Antibody recognition of asymmetrical bis(5'-nucleosyl)-tetraphosphatase

A loop threonine, offering both a methyl group and a hydroxyl, marks the site where a designed antibody Fv meets asymmetrical bis(5'-nucleosyl)-tetraphosphatase. The heavy chain covers this loop, and the light chain a neighbouring helical patch. Every structure and binding outcome here is computed, and none comes from experiment.

Target sequence: MAVRACGLIVFRLLANCVPPKDNIEYLLLQTSYGKHHWTPPKGHVDPGEDDLTTALRETQEEAGLTAEHLRVIDGFVQQLRYEVQGKPKEVLYWLAELRDPETELTLSDEHQDYRWARLEDACSLAQYKDMQDTLRAAHQYLETWKHKQ

Starting antibody: VH: EVQLQESGPSLVKPSQTLSLTCSVTGDSVSSGLWSWIRKFPGNKLEYMGYINSRGGTYYHPSLKSRISITRDTSKNQYYLQLNSVTTEDTATYYCARLSKGYWGQGTSVTVSS VL: DIVLTQSPATLSVTPGDSVSLSCRASQSILKFLHWYQQKSHESPRLLIKYASTLESGIPSRFSGSGSGTDFTLSINSVETEDFGMYFCQQAFSATYTFGGGTKLEIK

Modelled complex:
């Protein structure tokens, strides 16, 4: 039973947005199994693998985005802890920018759809409060980070 | 058990099109990334490109003008076409699902008059 | 393209020796480096993924280390079945590249 997963909140910055300040979109993937949940790319940590490598590997496997496509944002890691069928589960999320916002994704068979969504739509798709809180924390972090660029 | 098997001609004349087939059992070509790689005489490996779960392709820039990778999901096969071959295209060609470490046994292709 | 330089080109050893094979990348590839073994007349066999994660079914005498630009494949106590070619491959960029290989041969 795998109790530890790592994921990557992938965002892109849009040019020519209306309104201009609302230019951040987040990547959510819809599972092809179960209840077809929407989450950022994530997956279980392989034996001997560190957490950030896991997040990047799963993002490549699930969305076709290589480490070269991405810029990991320093200083952000969010931990989610909850139970699935009575067993504790932990997910750690890092934050990364898609360098070219027009990069096309390649989904694995584990996902049937994907969306780029602004914060409120991303939260609506994610549905779960923990994930919504995580997305909002990422967004707040990015507003500060974006101005220091 | 996942198996990949290359098939196609072992001899192709210069300027012609090399066409190879990868037959897959135990996994579906409609999910994941499916690659072609070749090994030249002298043991140099070159990644050629892939086809993805949606039929989209990526090609090595040096081959982009003459390579085509396609698939037939009903036959669970994917294909390589390499146009305008020269003797420099002589190699062993492999199909592979790299993320899972699955490789075919390879097929030797000689380009010669 | 990201160039991977493997050294030495050939490594001659006696069974029972421990060895290290080097792979150096022309730019940082983080830990996105895989190691393959290819014996005569066989297809490549994945040994190590993401610099240090041992692939299922691979003997524990194989290990990998490194990050950034410098990577090492180690074989503790070489066995006769280990002789052959070893390649590194980067998965940092979609234009995957392979090293030129190291031939591990019996002394």
């Amino acid at each position: 039973m795998a109790v530890r997963a790592c994921g990557l909140i992938v965002f892109r910055l849009l040019a020519n947005c209306v309104p201009p300040k609302d230019n951040i979109e987040y990547l959510l993937l819809q599972t092809s199994y179960g209840k077809h949940h929407w989450t950022p790319p994530k997956g279980h940590v392989d034996p001997g693998e560190d957490d950030l490598t896991t997040a990047l590997r799963e993002t490549q496997e699930e969305a076709g985005l290589t480490a070269e496509h991405l810029r990991v944002i320093d200083g952000f890691v969010q931990q989610l802890r909850y139970e699935v069928q009575g067993k504790p589960k932990e997910v750690l999320y890092w934050l990364a920018e898609l360098r070219d916002p027009e990069t096309e994704l390649t989904l694995s068979d584990e996902h049937q759809d994907y969306r780029w969504a602004r914060l409120e739509d991303a939260c609506s798709l994610a549905q779960y409060k923990d994930m919504q809180d995580t997305l909002r924390a990422a967004h707040q972090y990015l507003e500060t980070w974006k101005h220091k660029q | 058990e996942v198996q990949l098997q290359e098939s196609g001609p072992s001899l192709v004349k210069p300027s012609q099109t090399l066409s190879l087939t990868c037959s897959v059992t135990g996994d579906s070509v409609s999910s994941g990334l499916w690659s072609w790689i070749r090994k030249f005489p002298g043991n140099k490996l070159e990644y050629m490109g892939y086809i993805n779960s949606r039929g989209g392709t990526y090609y090595h820039p040096s081959l982009k003008s003459r390579i085509s990778i396609t698939r037939d999901t009903s036959k669970n096969q994917y294909y390589l076409q390499l146009n305008s071959v020269t003797t420099e295209d002589t190699a062993t060609y492999y199909c592979a699902r790299l993320s899972k470490g699955y490789w075919g046994q390879g097929t030797s292709v000689t380009v010669s008059s | 393209d990201i160039v991977l330089t493997q050294s030495p080109a050939t490594l001659s050893v006696t069974p029972g020796d421990s060895v290290s094979l080097s792979c150096r990348a022309s730019q940082s590839i983080l830990k996105f480096l895989h190691w393959y073994q290819q014996k005569s007349h066989e297809s490549p066999r994945l040994l190590i993924k993401y610099a240090s994660t041992l692939e299922s079914g691979i003997p524990s005498r194989f290990s990998g280390s490194g990050s950034g630009t410098d990577f090492t494949l180690s074989i503790n106590s070489v066995e006769t079945e280990d002789f052959g070619m070893y390649f590194c491959q980067q998965a940092f960029s979609a234009t995957y590249t392979f090293g030129g290989g190291t031939k591990l041969e019996i002394k």

Numbering runs sequentially along each chain rather than by an antibody scheme. Each mutant is made from, and compared with, the best design so far, called the template.

The first mutant carries light Y50→Q in CDR-L2, where the tyrosine rests against target R57. Its predicted binding is far weaker than the template's. No reliable complex emerges, and glutamine probably cannot replace the broad phenolic side chain beside the arginine.

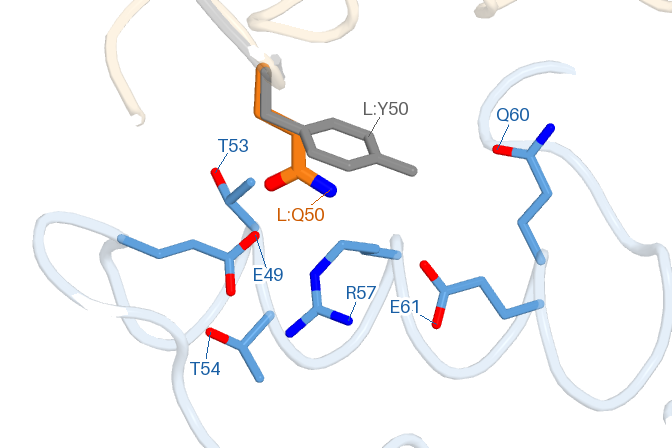
Light Y50→Q overlaid on the template's pose, with the old side chain gray, the new one orange and target residues, including R57 and E61, blue. These views use one predicted model apiece and draw its polar contacts as dashes; only those that persist from model to model count as bonds in the text.

Light A91→E, in CDR-L3, replaces an alanine that grazes target Q60 and T66. The computed effect on binding is a large reduction. The antibody cannot be placed with confidence, perhaps because a carboxylate here would shed water without finding a compensating charge.

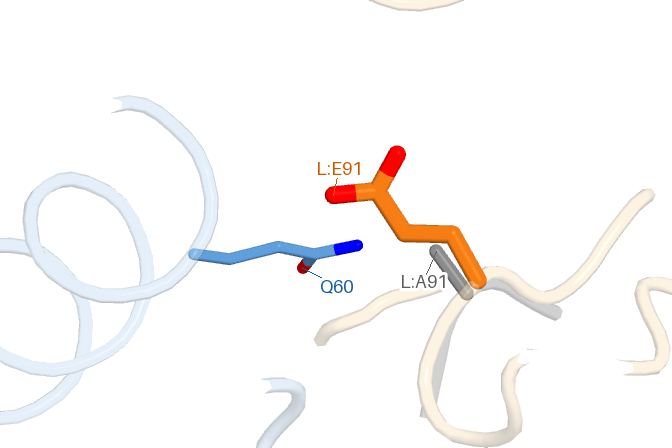
Light A91→E overlaid on the template's pose beside target Q60.

Heavy R54→Q, in CDR-H2, replaces an arginine lying against target Y114. The prediction classes it as affinity-enhancing, and it becomes the template. The glutamine only brushes target L105, T106, L107 and Y114, while light S93 gains close contact with target E68. A shorter, neutral side chain may fit more easily beside the loop.

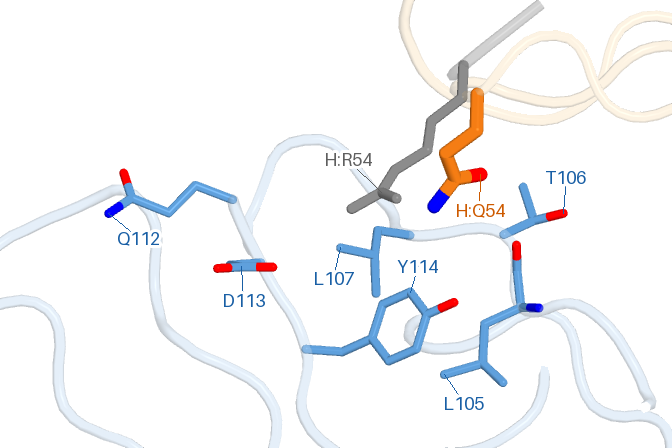
Heavy R54→Q with target L105, T106, L107 and Y114.

Light S93→A removes a CDR-L3 hydroxyl that hydrogen-bonds to target E68. In the model this mutant is a severely compromised binder. Alanine still touches E68, but the bond is gone, as is one from the light A91 backbone to target Q60. The serine probably helps position its whole loop.

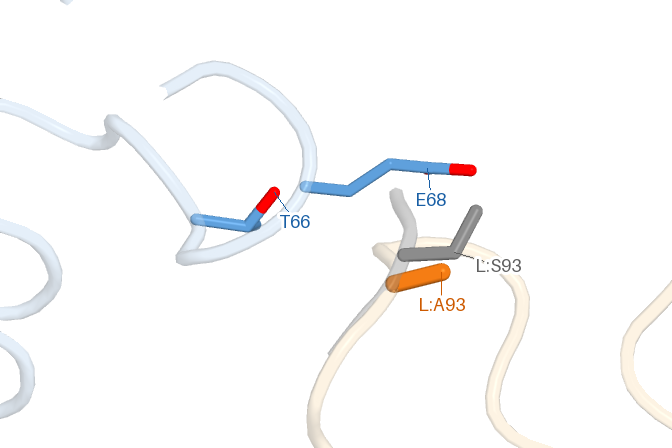
Light S93→A with target T66 and E68.

Light Y50→F keeps the ring that meets target R57 and removes its hydroxyl. The change is predicted to reduce affinity sharply, and the pose is uncertain. Since glutamine also fares badly, this position seems to need ring and hydroxyl together.

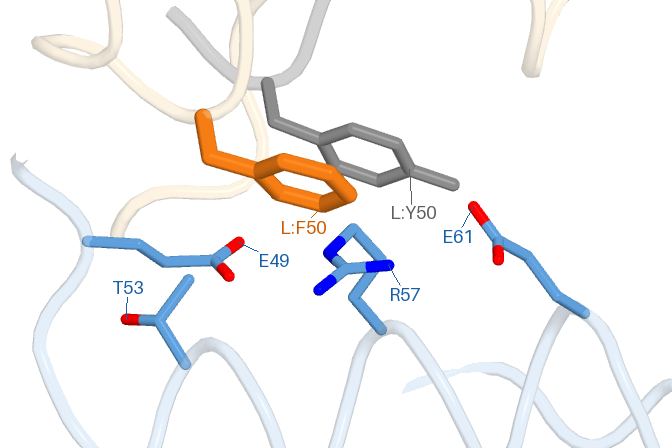
Light Y50→F with target E49, T53, R57 and E61.

Heavy N52→Q lengthens a CDR-H2 amide that both touches and hydrogen-bonds to target T106, the loop threonine. Computed affinity declines from the template's. Glutamine keeps the contact but loses the bond, presumably because the extra methylene carries its amide out of register.

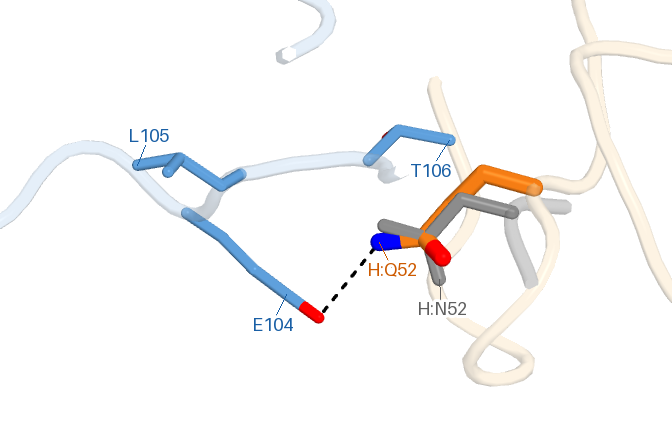
Heavy N52→Q with target E104, L105 and T106.

Light F92→L alters a CDR-L3 residue that lies over target A67 and E68 while its backbone bonds to target T66 and E68. This mutant's modelled binding is much weaker than the template's, with no dependable pose. The flat ring may hold those backbone bonds in place better than a branched leucine can.

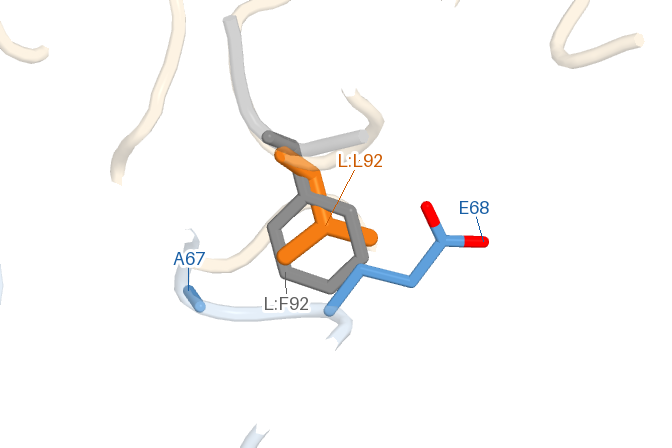
Light F92→L with target A67 and E68.

Heavy S53→D replaces a CDR-H2 serine hydrogen-bonded to the backbone of target L107. The predicted effect on binding is an improvement, and the change joins heavy Q54 in the template. Aspartate keeps the bond and adds contact with target T106, while heavy Q54 now bonds to the backbone of target L105. A carboxylate is a good acceptor for a backbone NH, which may draw the loops together.

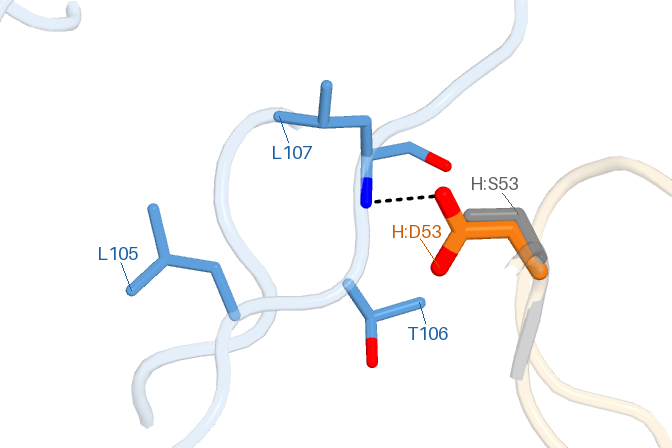
Heavy S53→D with target L105, T106 and L107.

Light Y96→W enlarges a CDR-L3 ring that only skims target Q60. The mutant is computed to be strongly affinity-reducing and has no trustworthy pose. So slight a contact does not explain the loss, although the indole might crowd neighbouring antibody residues.

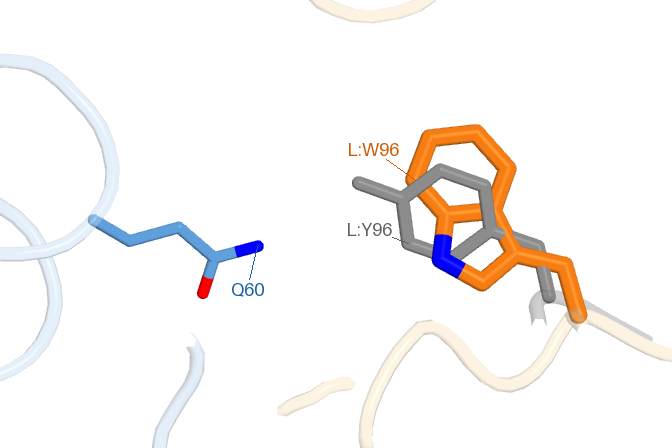
Light Y96→W overlaid on the template's pose beside target Q60.

Light S93→M exchanges the serine bonded to target E68 for a long, nonpolar side chain. The mutant behaves in prediction as a much poorer binder, and its placement is unresolved. Like alanine, methionine offers the carboxylate no side-chain donor, which is the likely common cause.

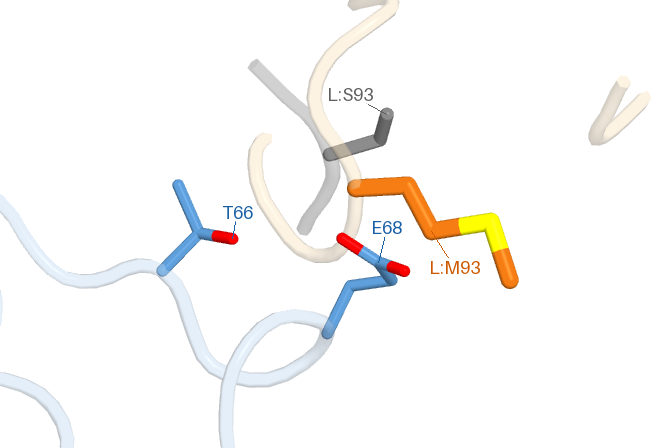
Light S93→M with target T66 and E68.

Heavy L33→T, in CDR-H1, shortens a leucine that sits against target T106. It is expected to lower affinity greatly. No clear binding geometry results, and the smaller, more polar residue probably cannot cover the target threonine as leucine does.

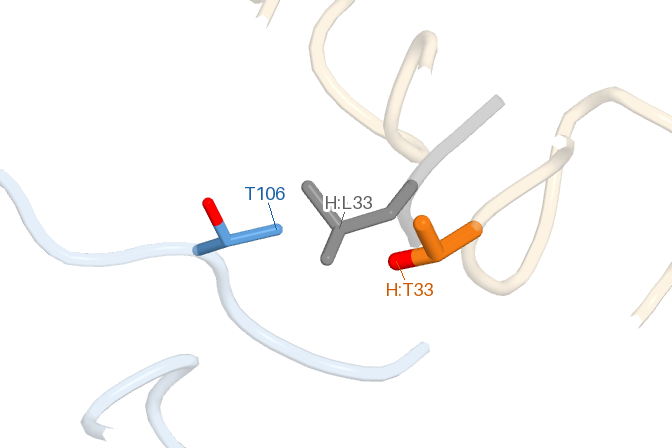
Heavy L33→T with target T106.

Heavy N52→D turns the amide bonded to target T106 into an acid of similar shape. Predicted affinity falls far below the template's, and the new contacts cannot be assigned. Losing the donor, or adding charge near target E104 and heavy D53, may be responsible. Taken with the glutamine result, this suggests that both length and chemistry matter.

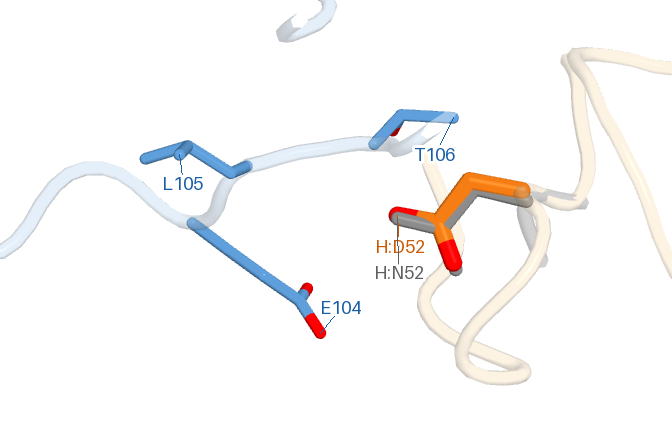
Heavy N52→D overlaid on the template's pose beside target E104, L105 and T106.

The next mutant pairs heavy N52→D, at the contact with target T106, with light F92→Y, on the ring covering target A67 and E68. Its computed binding is far weaker than the template's, without a settled pose. Because the aspartate alone already causes a large drop, the tyrosine cannot be judged.

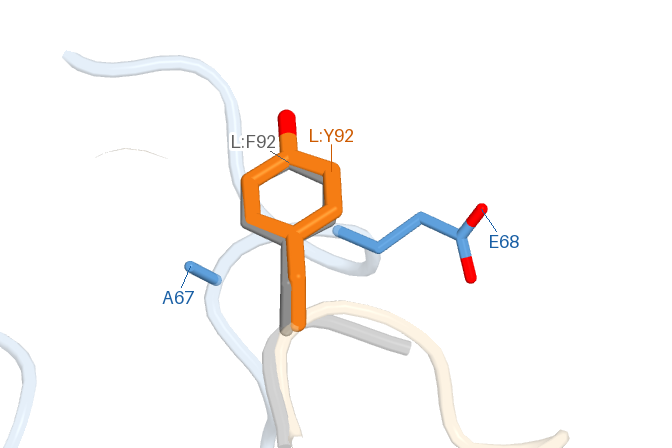
Light F92→Y overlaid on the template's pose beside target A67 and E68.

Heavy S31→K in CDR-H1 comes with light L30→Y in CDR-L1. The serine bonds to the backbone of target D109, and the leucine just reaches target L56 and A67. The modelled effect on binding is a steep reduction. Lysine loses the bond and merely grazes D109, tyrosine leans on L56, and heavy K100 gains a salt bridge to D109. The lost bond may outweigh these gains, but neither change is tested alone.

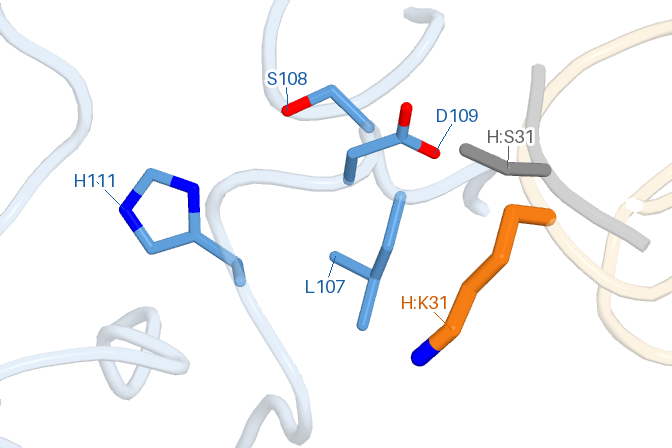
Heavy S31→K with target L107, S108, D109 and H111.

Heavy Y58→H in CDR-H2 comes with light A91→L. The tyrosine has no lasting target contact, while the alanine's backbone bonds to target Q60. The pair is predicted to be affinity-enhancing, and both changes enter the template. Histidine likewise makes no persistent contact and leucine keeps the same bond, so the contacts neither explain the gain nor assign it to one change.

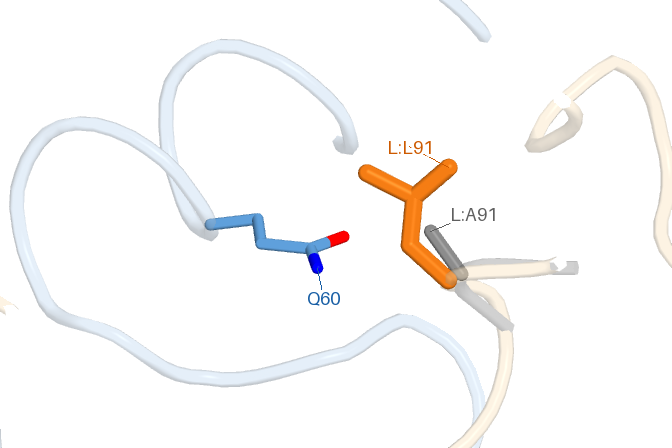
Light A91→L with target Q60.

Heavy G32→N adds a side chain in CDR-H1, where glycine bonds backbone to backbone with target L107. The mutant is modelled as a binder roughly equivalent to the template, which keeps its glycine. The bond persists, probably because it needs no side-chain atoms.

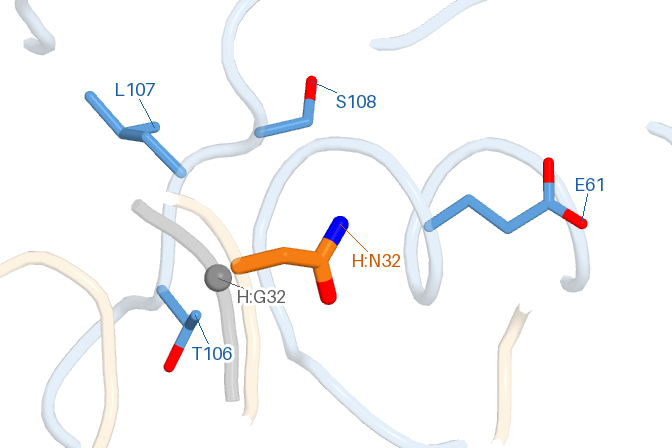
Heavy G32→N with target E61, T106, L107 and S108.

The best design overall carries heavy S53→D, R54→Q and Y58→H with light A91→L. It is predicted to bind far better than the starting antibody, through a confidently modelled interface.

Final antibody: VH: EVQLQESGPSLVKPSQTLSLTCSVTGDSVSSGLWSWIRKFPGNKLEYMGYINDQGGTHYHPSLKSRISITRDTSKNQYYLQLNSVTTEDTATYYCARLSKGYWGQGTSVTVSS VL: DIVLTQSPATLSVTPGDSVSLSCRASQSILKFLHWYQQKSHESPRLLIKYASTLESGIPSRFSGSGSGTDFTLSINSVETEDFGMYFCQQLFSATYTFGGGTKLEIK

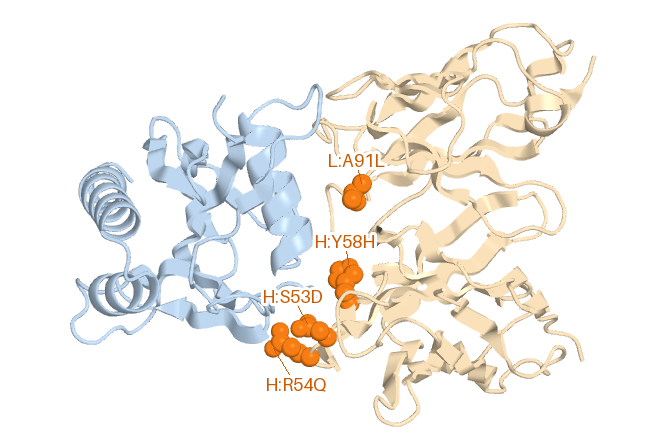
The final complex, with the target pale blue, the antibody pale orange and the side chains that differ from the start as orange spheres.

Along the target loop from E104 to D109, the predictions favor compact polar residues that bond to its backbone. Heavy S31, G32, N52, D53 and Q54 all do so in the final model, with aspartate preferred to serine at 53 and glutamine to arginine at 54. Target T106 is best served by a leucine at heavy 33 and a short, neutral amide at heavy 52.

On the helical patch, the predictions favor aromatic rings and well-placed hydroxyls. Light Y50 meets target R57 and, in the final model, bonds to target E61. Light F92 covers target A67 and E68, light S93 bonds to that glutamate, and light F32, never varied, spans target L56, R57, Q60 and A67. Light 91 accepts leucine, at least alongside heavy H58. The changes to avoid are acids at light 91 or heavy 52, tryptophan at light 96, and any that strip light 50, 92 or 93 of a ring or hydroxyl.